# Design review: a nanobody against a Spiroplasma NifU domain protein

The target is the NIF system FeS cluster assembly NifU C-terminal domain-containing protein from Spiroplasma.

Target sequence, possibly a single domain of the protein: MEIKELEQKVKDILDQLRVYVTQDGGDMEFVALKDRIVYIRLLGNCVGCGLTEITYKEGIESILFEEFPYDIDGVELIM

Starting nanobody, numbered sequentially along the chain: EVQLLESGGGEVQPGGSLRLSCAASGFTVSRFLMSWYRQAPGKQREWVSEIDDDGDIDYAESVKGRFTISRDNAKNTLYLQMSSLRAEDTAVYYCAKVIRGPGGLEYPHWGQGTLVTVKP

Computed backbone of the complex, before any changes:
Amino acid sequence: MEIKELEQKVKDILDQLRVYVTQDGGDMEFVALKDRIVYIRLLGNCVGCGLTEITYKEGIESILFEEFPYDIDGVELIM
Amino acid sequence: EVQLLESGGGEVQPGGSLRLSCAASGFTVSRFLMSWYRQAPGKQREWVSEIDDDGDIDYAESVKGRFTISRDNAKNTLYLQMSSLRAEDTAVYYCAKVIRGPGGLEYPHWGQGTLVTVKP
């Protein structure tokens, strides 16, 4: 899969998943896709509330691994 | 490529029965959470039933005892057997493959839907 196509599909998925973060009073944005890692930023109310951030990261990773099993190696949170 | 193709919709009288089918390709139905949803005109899409990869089944309260979800792994097909149909069951019915991640995050793949009309 071409990198531009992969990036757009990842953005589309993240847009759909954004509701889970906004329901908690936060927000989420795509930052980059680099070296098979998706970088995202979490914003808003409980930014840094450990378990919630880890849960979003792991949930998004699990979904992206299933959708792109040969193209994505992980998700990382950045400030 | 994930594809879901619903069929079996149509017009039926109150109290009648229909069986909906959802032929799947690009994945194995038994390995995922599979769901039926419906959307009546002017309303939001609502969950109807699901069967997960362990075979655990659940139903919306409004359809319990009247609808039965099942799957045929040899045909890679999900079914919804509907009986005792009522006017309020009129809707477009959607099949979905649901990827559920930790924390309850879900990502659905939708079919195009099949129309069920219950008319007096």
């Amino acid at each position: 899969m071409e990198i531009k196509e992969l990036e757009q599909k990842v953005k589309d998925i993240l847009d759909q998943l954004r509701v889970y973060v906004t329901q908690d009073g936060g927000d989420m944005e795509f930052v980059a896709l680099k070296d098979r890692i998706v970088y995202i930023r979490l914003l808003g109310n409980c930014v840094g509330c450990g378990l919630t951030e880890i849960t979003y990261k792991e949930g998004i990773e699990s979904i992206l691994f299933e959708e792109f099993p040969y193209d994505i190696d992980g998700v990382e949170l950045i400030m | 490529e994930v594809q879901l193709l619903e069929s079996g919709g149509g017009e039926v009288q109150p109290g009648g029965s229909l069986r909906l089918s959802c032929a799947a390709s690009g994945f194995t139905v038994s390995r995922f959470l599979m769901s039926w949803y419906r959307q009546a005109p002017g309303k939001q899409r609502e969950w109807v039933s699901e069967i997960d990869d362990d075979g655990d089944i659940d139903y919306a309260e409004s359809v319990k005892g009247r609808f039965t979800i099942s799957r045929d792994n040899a045909k890679n097909t999900l079914y919804l057997q509907m009986s005792s149909l009522r006017a309020e069951d009129t809707a477009v019915y959607y099949c979905a493959k649901v990827i559920r991640g930790p924390g309850g995050l879900e990502y659905p793949h939708w079919g195009q839907g099949t129309l069920v009309t219950v008319k007096p």

Every structure and outcome here comes from a prediction model, and none has been measured.

## 1. F32→Y/E106→R

Editing the starting nanobody with F32→Y/E106→R is expected to reduce affinity sharply. Originally, F32 in CDR1 rests against target E66, while E106 in CDR3 hydrogen-bonds through its backbone to target Y20. The variant adds a hydroxyl at one site and reverses the charge at the other. It cannot be placed reliably on the target, so its new contacts are unknown and neither edit can be singled out. The starting design remains the current lead.

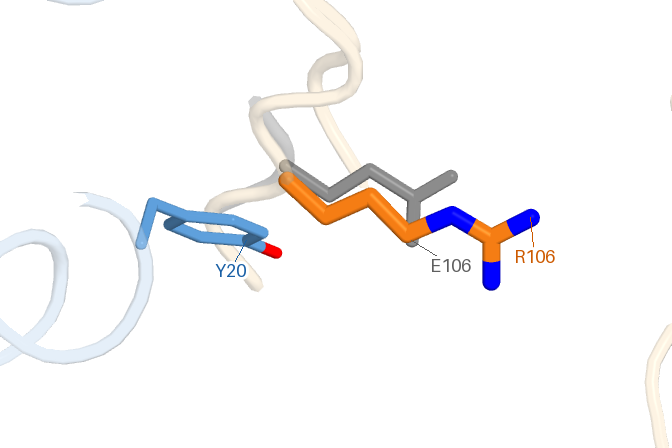
E106→R beside target Y20, with the old side chain in gray, the new one in orange and the target in blue. Each close-up shows one of several predicted models, with close polar atoms joined by dashes; only those that persist from model to model count as bonds in the text.

## 2. G104→Y/L105→Y

With G104→Y/L105→Y in CDR3, predicted binding is much weaker. In the current lead, G104 only grazes target Y20, whereas L105 lies against target Y20, G59 and I60. A glycine in a helix, such as target G59, leaves a shallow patch that a side chain can approach closely. Adjacent tyrosines may be too bulky for this spot, although the variant gives no dependable complex in which to check. Both edits are dropped.

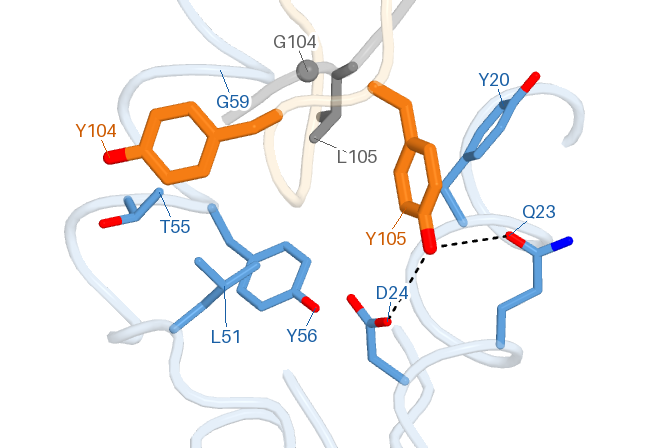
L105→Y and G104→Y among target Y20, Q23, D24, L51, T55, Y56 and G59.

## 3. F32→R/E106→W

The variant F32→R/E106→W underperforms the current lead by a wide margin in silico. Arginine could in principle pair with target E66, which F32 touches, and tryptophan could stack on target Y20, the partner of the E106 backbone. Neither interaction can be confirmed, because the binding mode becomes uncertain. Side chains that look complementary on paper are not enough here, and the lead is unchanged.

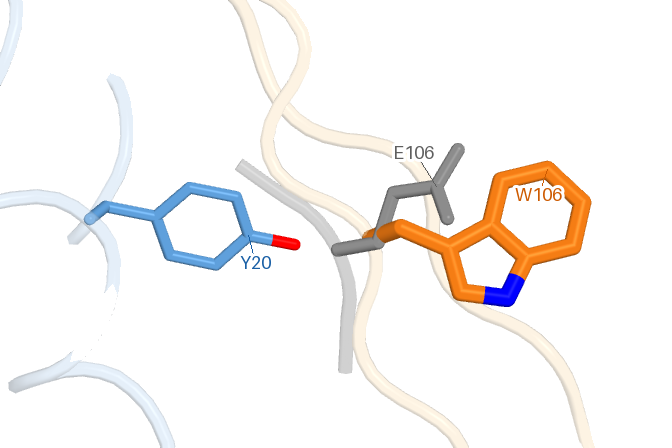
E106→W next to target Y20.

## 4. E106→F/Y107→E

The pair E106→F/Y107→E is predicted to be highly deleterious. Binder Y107 normally spreads across target I13, Q16, I63 and E67, next to the backbone bond between binder E106 and target Y20. No reliable arrangement emerges for the variant. Glutamate at 107 would put a negative charge near the target's isoleucines and the like-charged E67, a plausible penalty, though F106 may also contribute. Neither edit is kept.

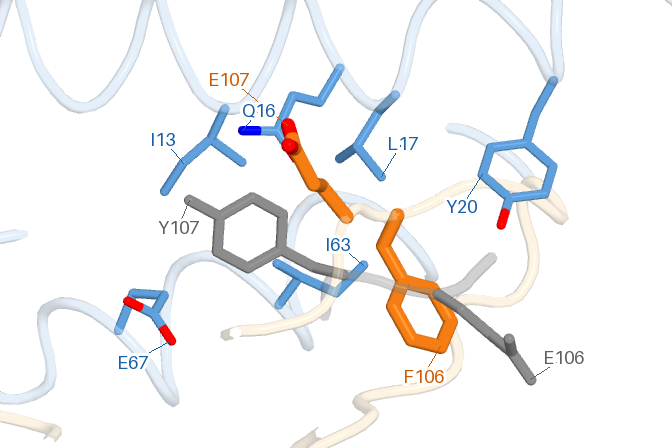
Y107→E and E106→F, laid onto the earlier design's pose, with target I13, Q16, L17, Y20, I63 and E67.

## 5. F32→Y/G101→A

Combining F32→Y/G101→A is expected to enhance affinity. Where F32 simply leaned on target E66, Y32 forms a hydrogen bond to it, as suits a hydroxyl facing an acidic residue. In CDR3, G101 only brushed target G59, S62 and I63, but A101 settles against G59 and I63. Binder L105 also gains contact with target L17 and I63.

Alanine's methyl group may fill a small gap and steady the loop, but its share of the gain cannot be separated from the tyrosine's. This variant becomes the current lead, carrying both edits forward. It also casts suspicion on R106 in variant 1, which had the same Y32.

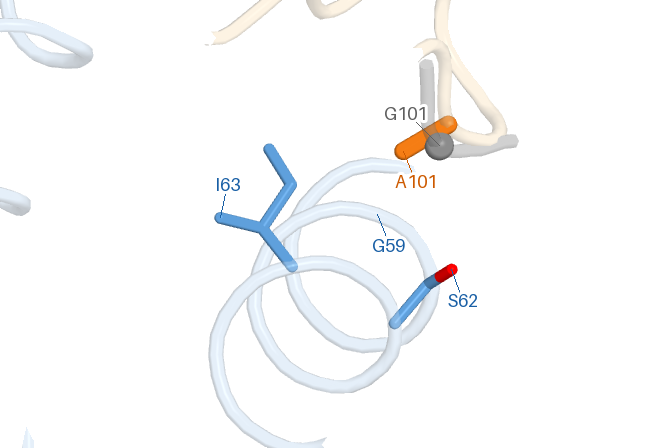
G101→A facing target G59, S62 and I63.

## 6. A101→V/L105→S

A101→V/L105→S is predicted to be very harmful. In the current lead, A101 sits against target G59 and I63, and L105 covers those residues along with target L17, Y20 and I60. Valine may crowd the close approach at 101, while the small, polar serine would give up much of leucine's nonpolar surface. Without a trustworthy model of the bound variant, both explanations stay open, and the edits are discarded.

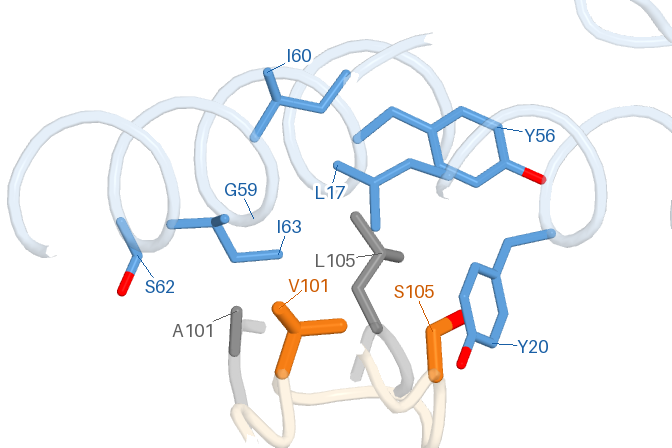
L105→S and A101→V, superimposed on the earlier pose, with target L17, Y20, Y56, G59, I60, S62 and I63.

## 7. L105→V/H109→L

After L105→V/H109→L, predicted binding is far weaker, and the nanobody has no well-defined position on the target. Valine keeps position 105 hydrophobic but has less reach toward the patch around target Y20 and G59. Further along CDR3, H109 both touches and hydrogen-bonds to target E67, and a leucine side chain cannot supply that bond. Either loss could matter. The current lead stands.

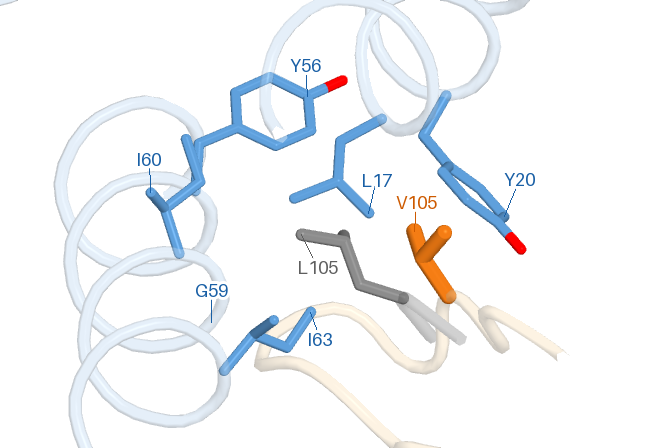
L105→V, overlaid on the earlier pose, near target L17, Y20, Y56, G59, I60 and I63.

## 8. L105→Q/E106→K

The neighboring edits L105→Q/E106→K are expected to reduce affinity greatly. Glutamine would bring a polar amide to the largely nonpolar surface that L105 covers, including target L17, I60 and I63, and burying an amide without partners is generally costly. Lysine reverses the charge of the residue whose backbone bonds to target Y20. The resulting complex is too uncertain to distinguish these effects, and neither edit goes forward.

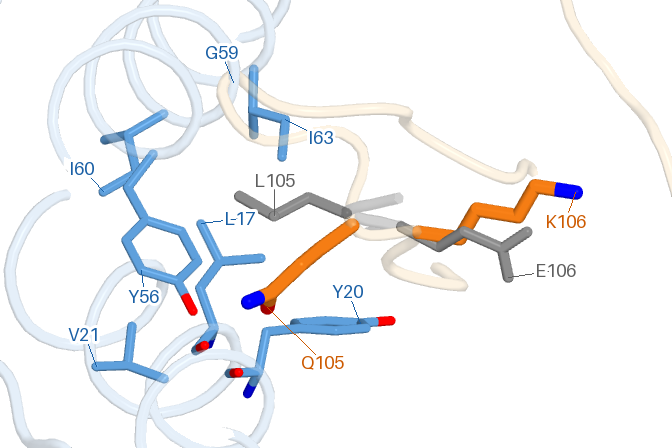
L105→Q and E106→K, placed on the earlier pose, with target L17, Y20, V21, Y56, G59, I60 and I63.

## 9. Y32→D/L105→I

The variant Y32→D/L105→I underperforms severely in silico. Aspartate replaces the tyrosine that hydrogen-bonds to target E66 with a short side chain likely to repel it. Isoleucine matches leucine in size but branches closer to the backbone, so it may fit differently against target Y20 and G59. No credible bound structure is available to test either idea, and the accompanying charge change prevents a verdict on isoleucine alone. The lead keeps Y32 and L105.

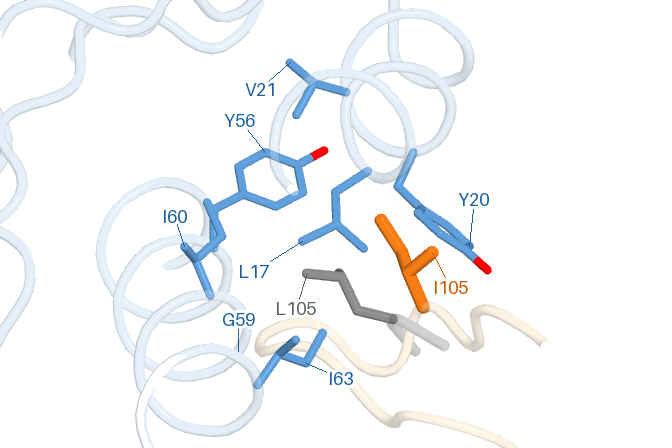
L105→I, mapped onto the earlier pose, among target L17, Y20, V21, Y56, G59, I60 and I63.

## 10. A101→G/E106→N

Together, A101→G/E106→N are predicted to be strongly deleterious. Returning to glycine removes the methyl group that meets target G59 and I63. Asparagine could in principle preserve the backbone bond from position 106 to target Y20, but it removes a charge and may change the loop's preferred shape. The variant's placement is unreliable, so the fate of that bond is unknown. Both edits are set aside.

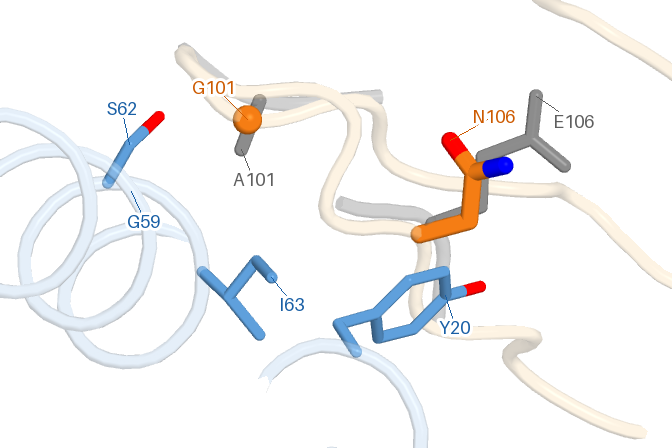
A101→G and E106→N with target Y20, G59, S62 and I63.

## 11. G104→I/E106→K

With G104→I/E106→K, predicted binding is much weaker than for the current lead, which is retained. Both positions lie by target Y20, G104 making a glancing contact and E106 its backbone hydrogen bond. Glycine can adopt turn geometries that isoleucine cannot, so the loop may be distorted. Lysine also repeats the charge reversal present in variants 1 and 8. No convincing complex is obtained, leaving the cause unresolved.

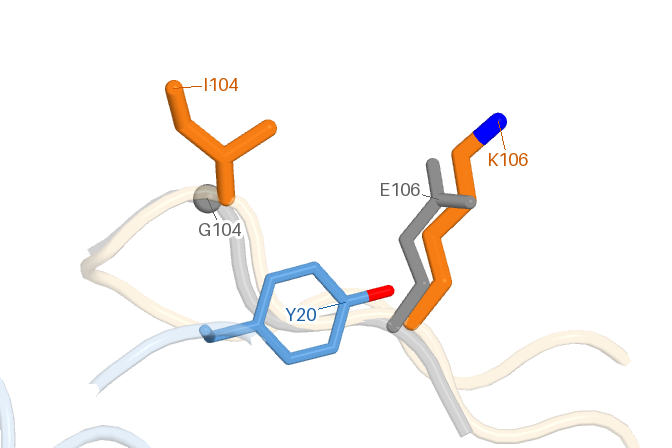
E106→K and G104→I around target Y20.

## 12. Y107→V/P108→L

The CDR3 pair Y107→V/P108→L is predicted to be severely harmful. Valine is probably too short to span target I13, Q16, I63 and E67 as the tyrosine ring does. Binder P108 has only a faint contact with target Q16, but replacing it also frees a constrained stretch of backbone. The new contacts cannot be established with any confidence, and the current lead stays in place.

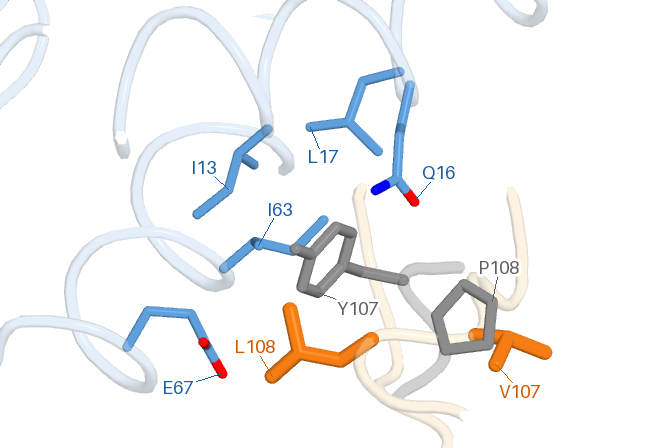
Y107→V and P108→L, laid over the earlier pose, with target I13, Q16, L17, I63 and E67.

## 13. V29→I/A101→G

V29→I/A101→G is expected to reduce affinity. Position 29 in CDR1 has no consistent contact with the target as either valine or isoleucine. At 101, alanine's packing against target G59 and I63 gives way to a light touch on G59, S62 and I63, and binder L105 loses target L17.

This partly reverses the contact changes of variant 5 and supports a useful role for the alanine methyl, although an indirect effect of I29 is not excluded. The larger loss in variant 10, which shares G101, suggests that N106 carried its own cost. The lead keeps V29 and A101.

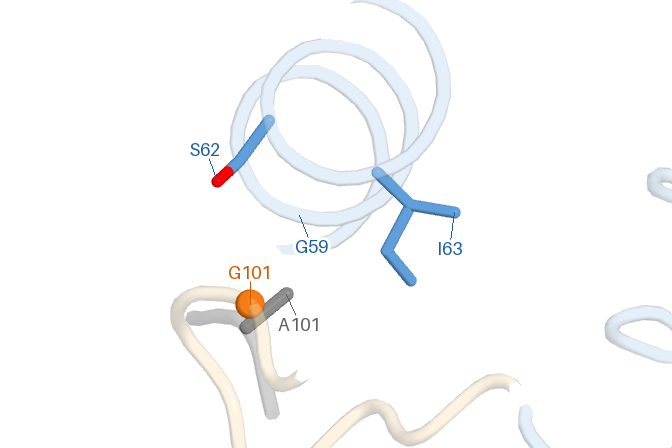
A101→G opposite target G59, S62 and I63.

## 14. E106→T/H109→F

The variant E106→T/H109→F greatly underperforms the current lead in silico and is not adopted. Phenylalanine preserves a ring at 109 but lacks the nitrogens that let histidine hydrogen-bond to target E67. Threonine, by contrast, need not disturb a backbone bond to target Y20. Chemistry therefore points toward position 109, but the binding geometry is too doubtful to confirm this.

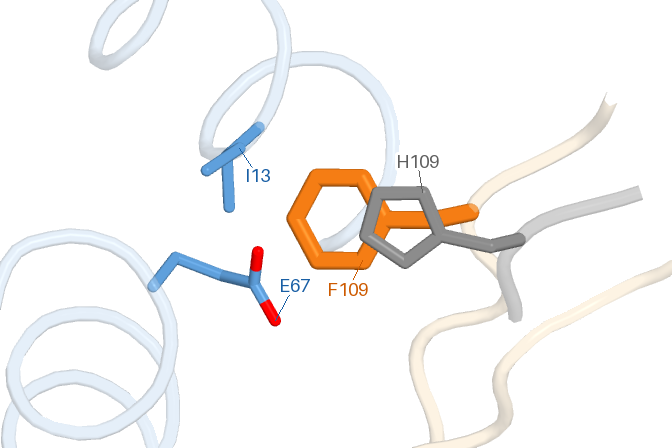
H109→F near target I13 and E67.

## 15. A101→P/H109→D

Introducing A101→P/H109→D is predicted to be highly deleterious. Proline restricts the backbone just where A101 nestles against target G59 and I63. Aspartate would face target E67 with a like charge in place of histidine's hydrogen bond. Loop strain and repulsion are both reasonable explanations, though the prediction settles on no clear binding mode. The lead is unchanged.

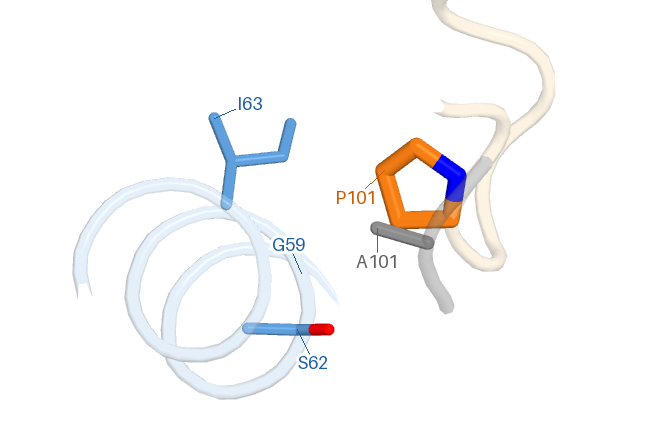
A101→P, superimposed on the earlier pose, beside target G59, S62 and I63.

## 16. I99→P/G103→A

For I99→P/G103→A, both in CDR3, predicted binding is far weaker. In the current lead, I99 lies along target I63, E66 and E67, while G103 just reaches target T55. Proline would shrink the packing surface at 99 and remove a backbone NH, and alanine would narrow the conformations open to 103. The loop may no longer take its binding shape, but there is no reliable complex to inspect. Neither edit is retained.

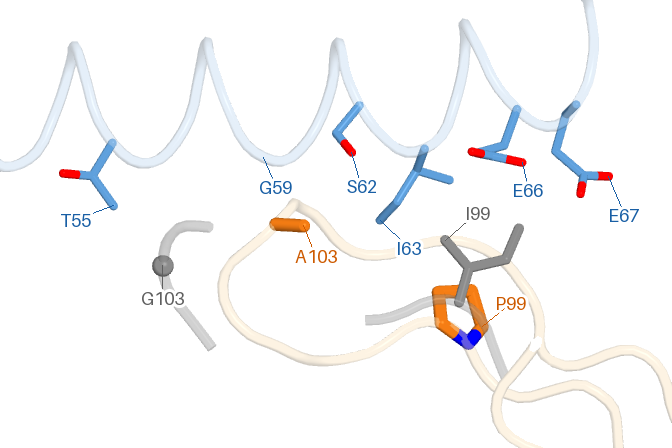
I99→P and G103→A, overlaid on the earlier pose, with target T55, G59, S62, I63, E66 and E67.

## 17. A101→W/Y107→L

A101→W/Y107→L is expected to reduce affinity steeply. Tryptophan puts a very large side chain where a methyl already reaches target G59 and I63, making crowding likely. Leucine removes the ring that covers target I13, Q16, I63 and E67, though it remains hydrophobic. The nanobody's position becomes uncertain, so this variant alone cannot apportion the loss. The current lead holds.

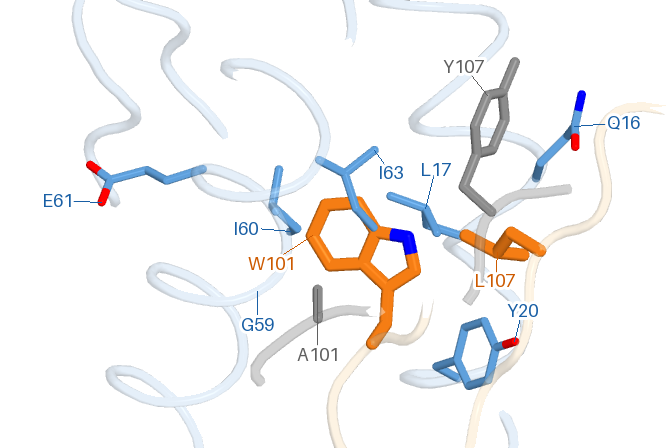
A101→W and Y107→L, placed on the earlier pose, with target Q16, L17, Y20, G59, I60, E61 and I63.

## 18. E106→T/Y107→L

The pair E106→T/Y107→L is predicted to be roughly neutral. T106 keeps the backbone bond to target Y20 and adds another hydrogen bond to that residue. L107 meets target I13, Q16, I63 and E67, as tyrosine did, so an aromatic ring appears dispensable here. Meanwhile, binder P102 loses target E58 and binder L105 loses target L17, perhaps offsetting the added bond.

Tolerance of this pair points to F109 and W101 as the likelier problems in variants 14 and 17. With no clear gain, the current lead is kept.

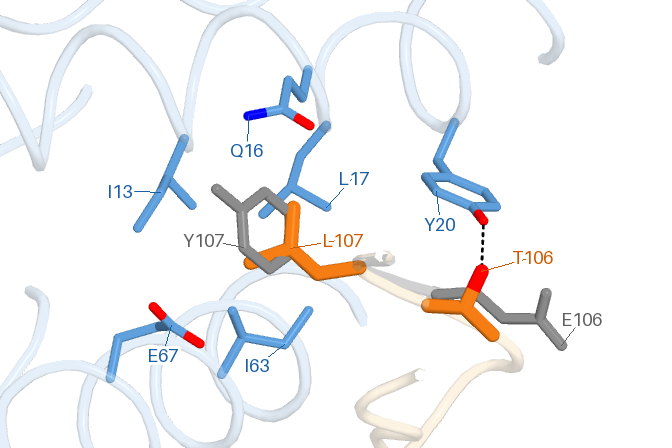
Y107→L and E106→T against target I13, Q16, L17, Y20, I63 and E67.

## 19. D53→S/P108→V

The pair D53→S/P108→V is predicted to be strongly beneficial. Whereas P108 only skimmed target Q16, V108 forms a backbone hydrogen bond with it. Replacing proline restores a backbone NH and relaxes the local geometry, either of which could allow that bond. The gain comes even though binder P102 loses target E58 and binder L105 loses target L17 and I60.

Position 53 in CDR2 makes no persistent contact before or after, but removing a negative charge might help against an acidic target, so valine cannot take sole credit. Both edits are carried into the new lead.

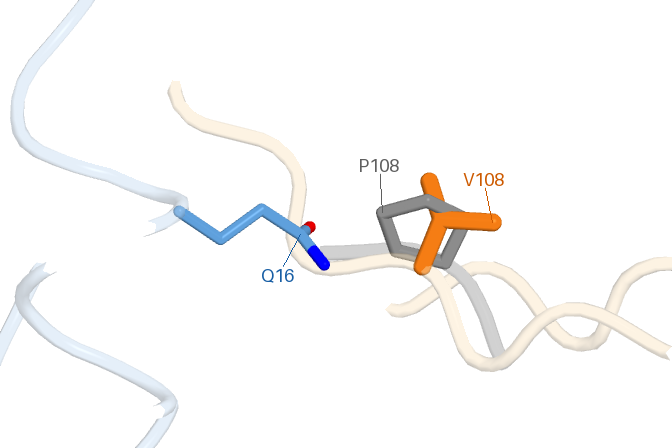
P108→V alongside target Q16.

## The resulting design

Variant 19 is the best design overall. It carries F32→Y/D53→S/G101→A/P108→V relative to the start, its predicted binding is far stronger, and its interface is modelled with confidence.

Final sequence: EVQLLESGGGEVQPGGSLRLSCAASGFTVSRYLMSWYRQAPGKQREWVSEIDSDGDIDYAESVKGRFTISRDNAKNTLYLQMSSLRAEDTAVYYCAKVIRAPGGLEYVHWGQGTLVTVKP

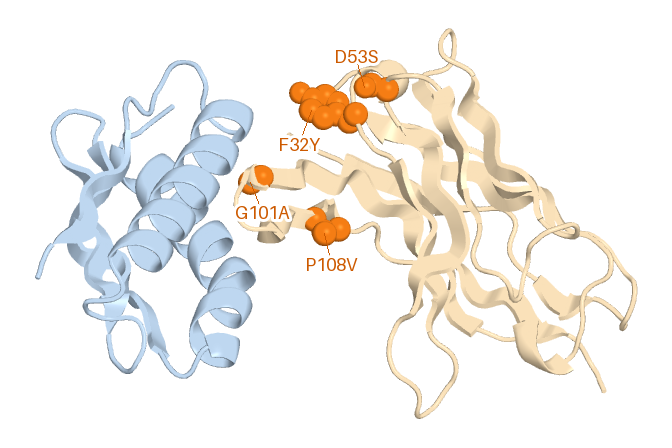
The whole final complex, with the target in pale blue, the binder in pale orange and the side chains that differ from the start as orange spheres.

## What this target wants from a binder

The predictions favor a CDR3 that lies close against the target's helices and covers their nonpolar surface. In the final design, binder A101 meets target G59 and I63, binder P102 meets G59, and binder L105 bridges Y20 and G59. Alanine looks the best size at 101, since glycine gives up contact and larger residues appear only in poorly performing variants. Leucine is the safest choice at 105. Position 107 seems to need a sizeable hydrophobic side chain over target I13, Q16, I63 and E67, with tyrosine retained and leucine tolerated alongside T106.

At the target's acidic E66 and E67, the predictions favor polar partners. Binder Y32 hydrogen-bonds to E66, binder H109 hydrogen-bonds to E67, and the unedited binder K97 forms a salt bridge with E67, while binder I99 rests on both glutamates. The backbone matters as well, linking binder 106 to target Y20 and binder 108 to target Q16. Glutamate or threonine supports the first link, and valine in place of proline the second.

The predictions argue against acidic residues at binder positions 32, 107 and 109, nonpolar replacements for H109, and positive or aromatic residues at 106. They also discourage new prolines at 99 or 101 and added bulk at G103 or G104. Because every variant changes two residues, these preferences are inferences from paired edits.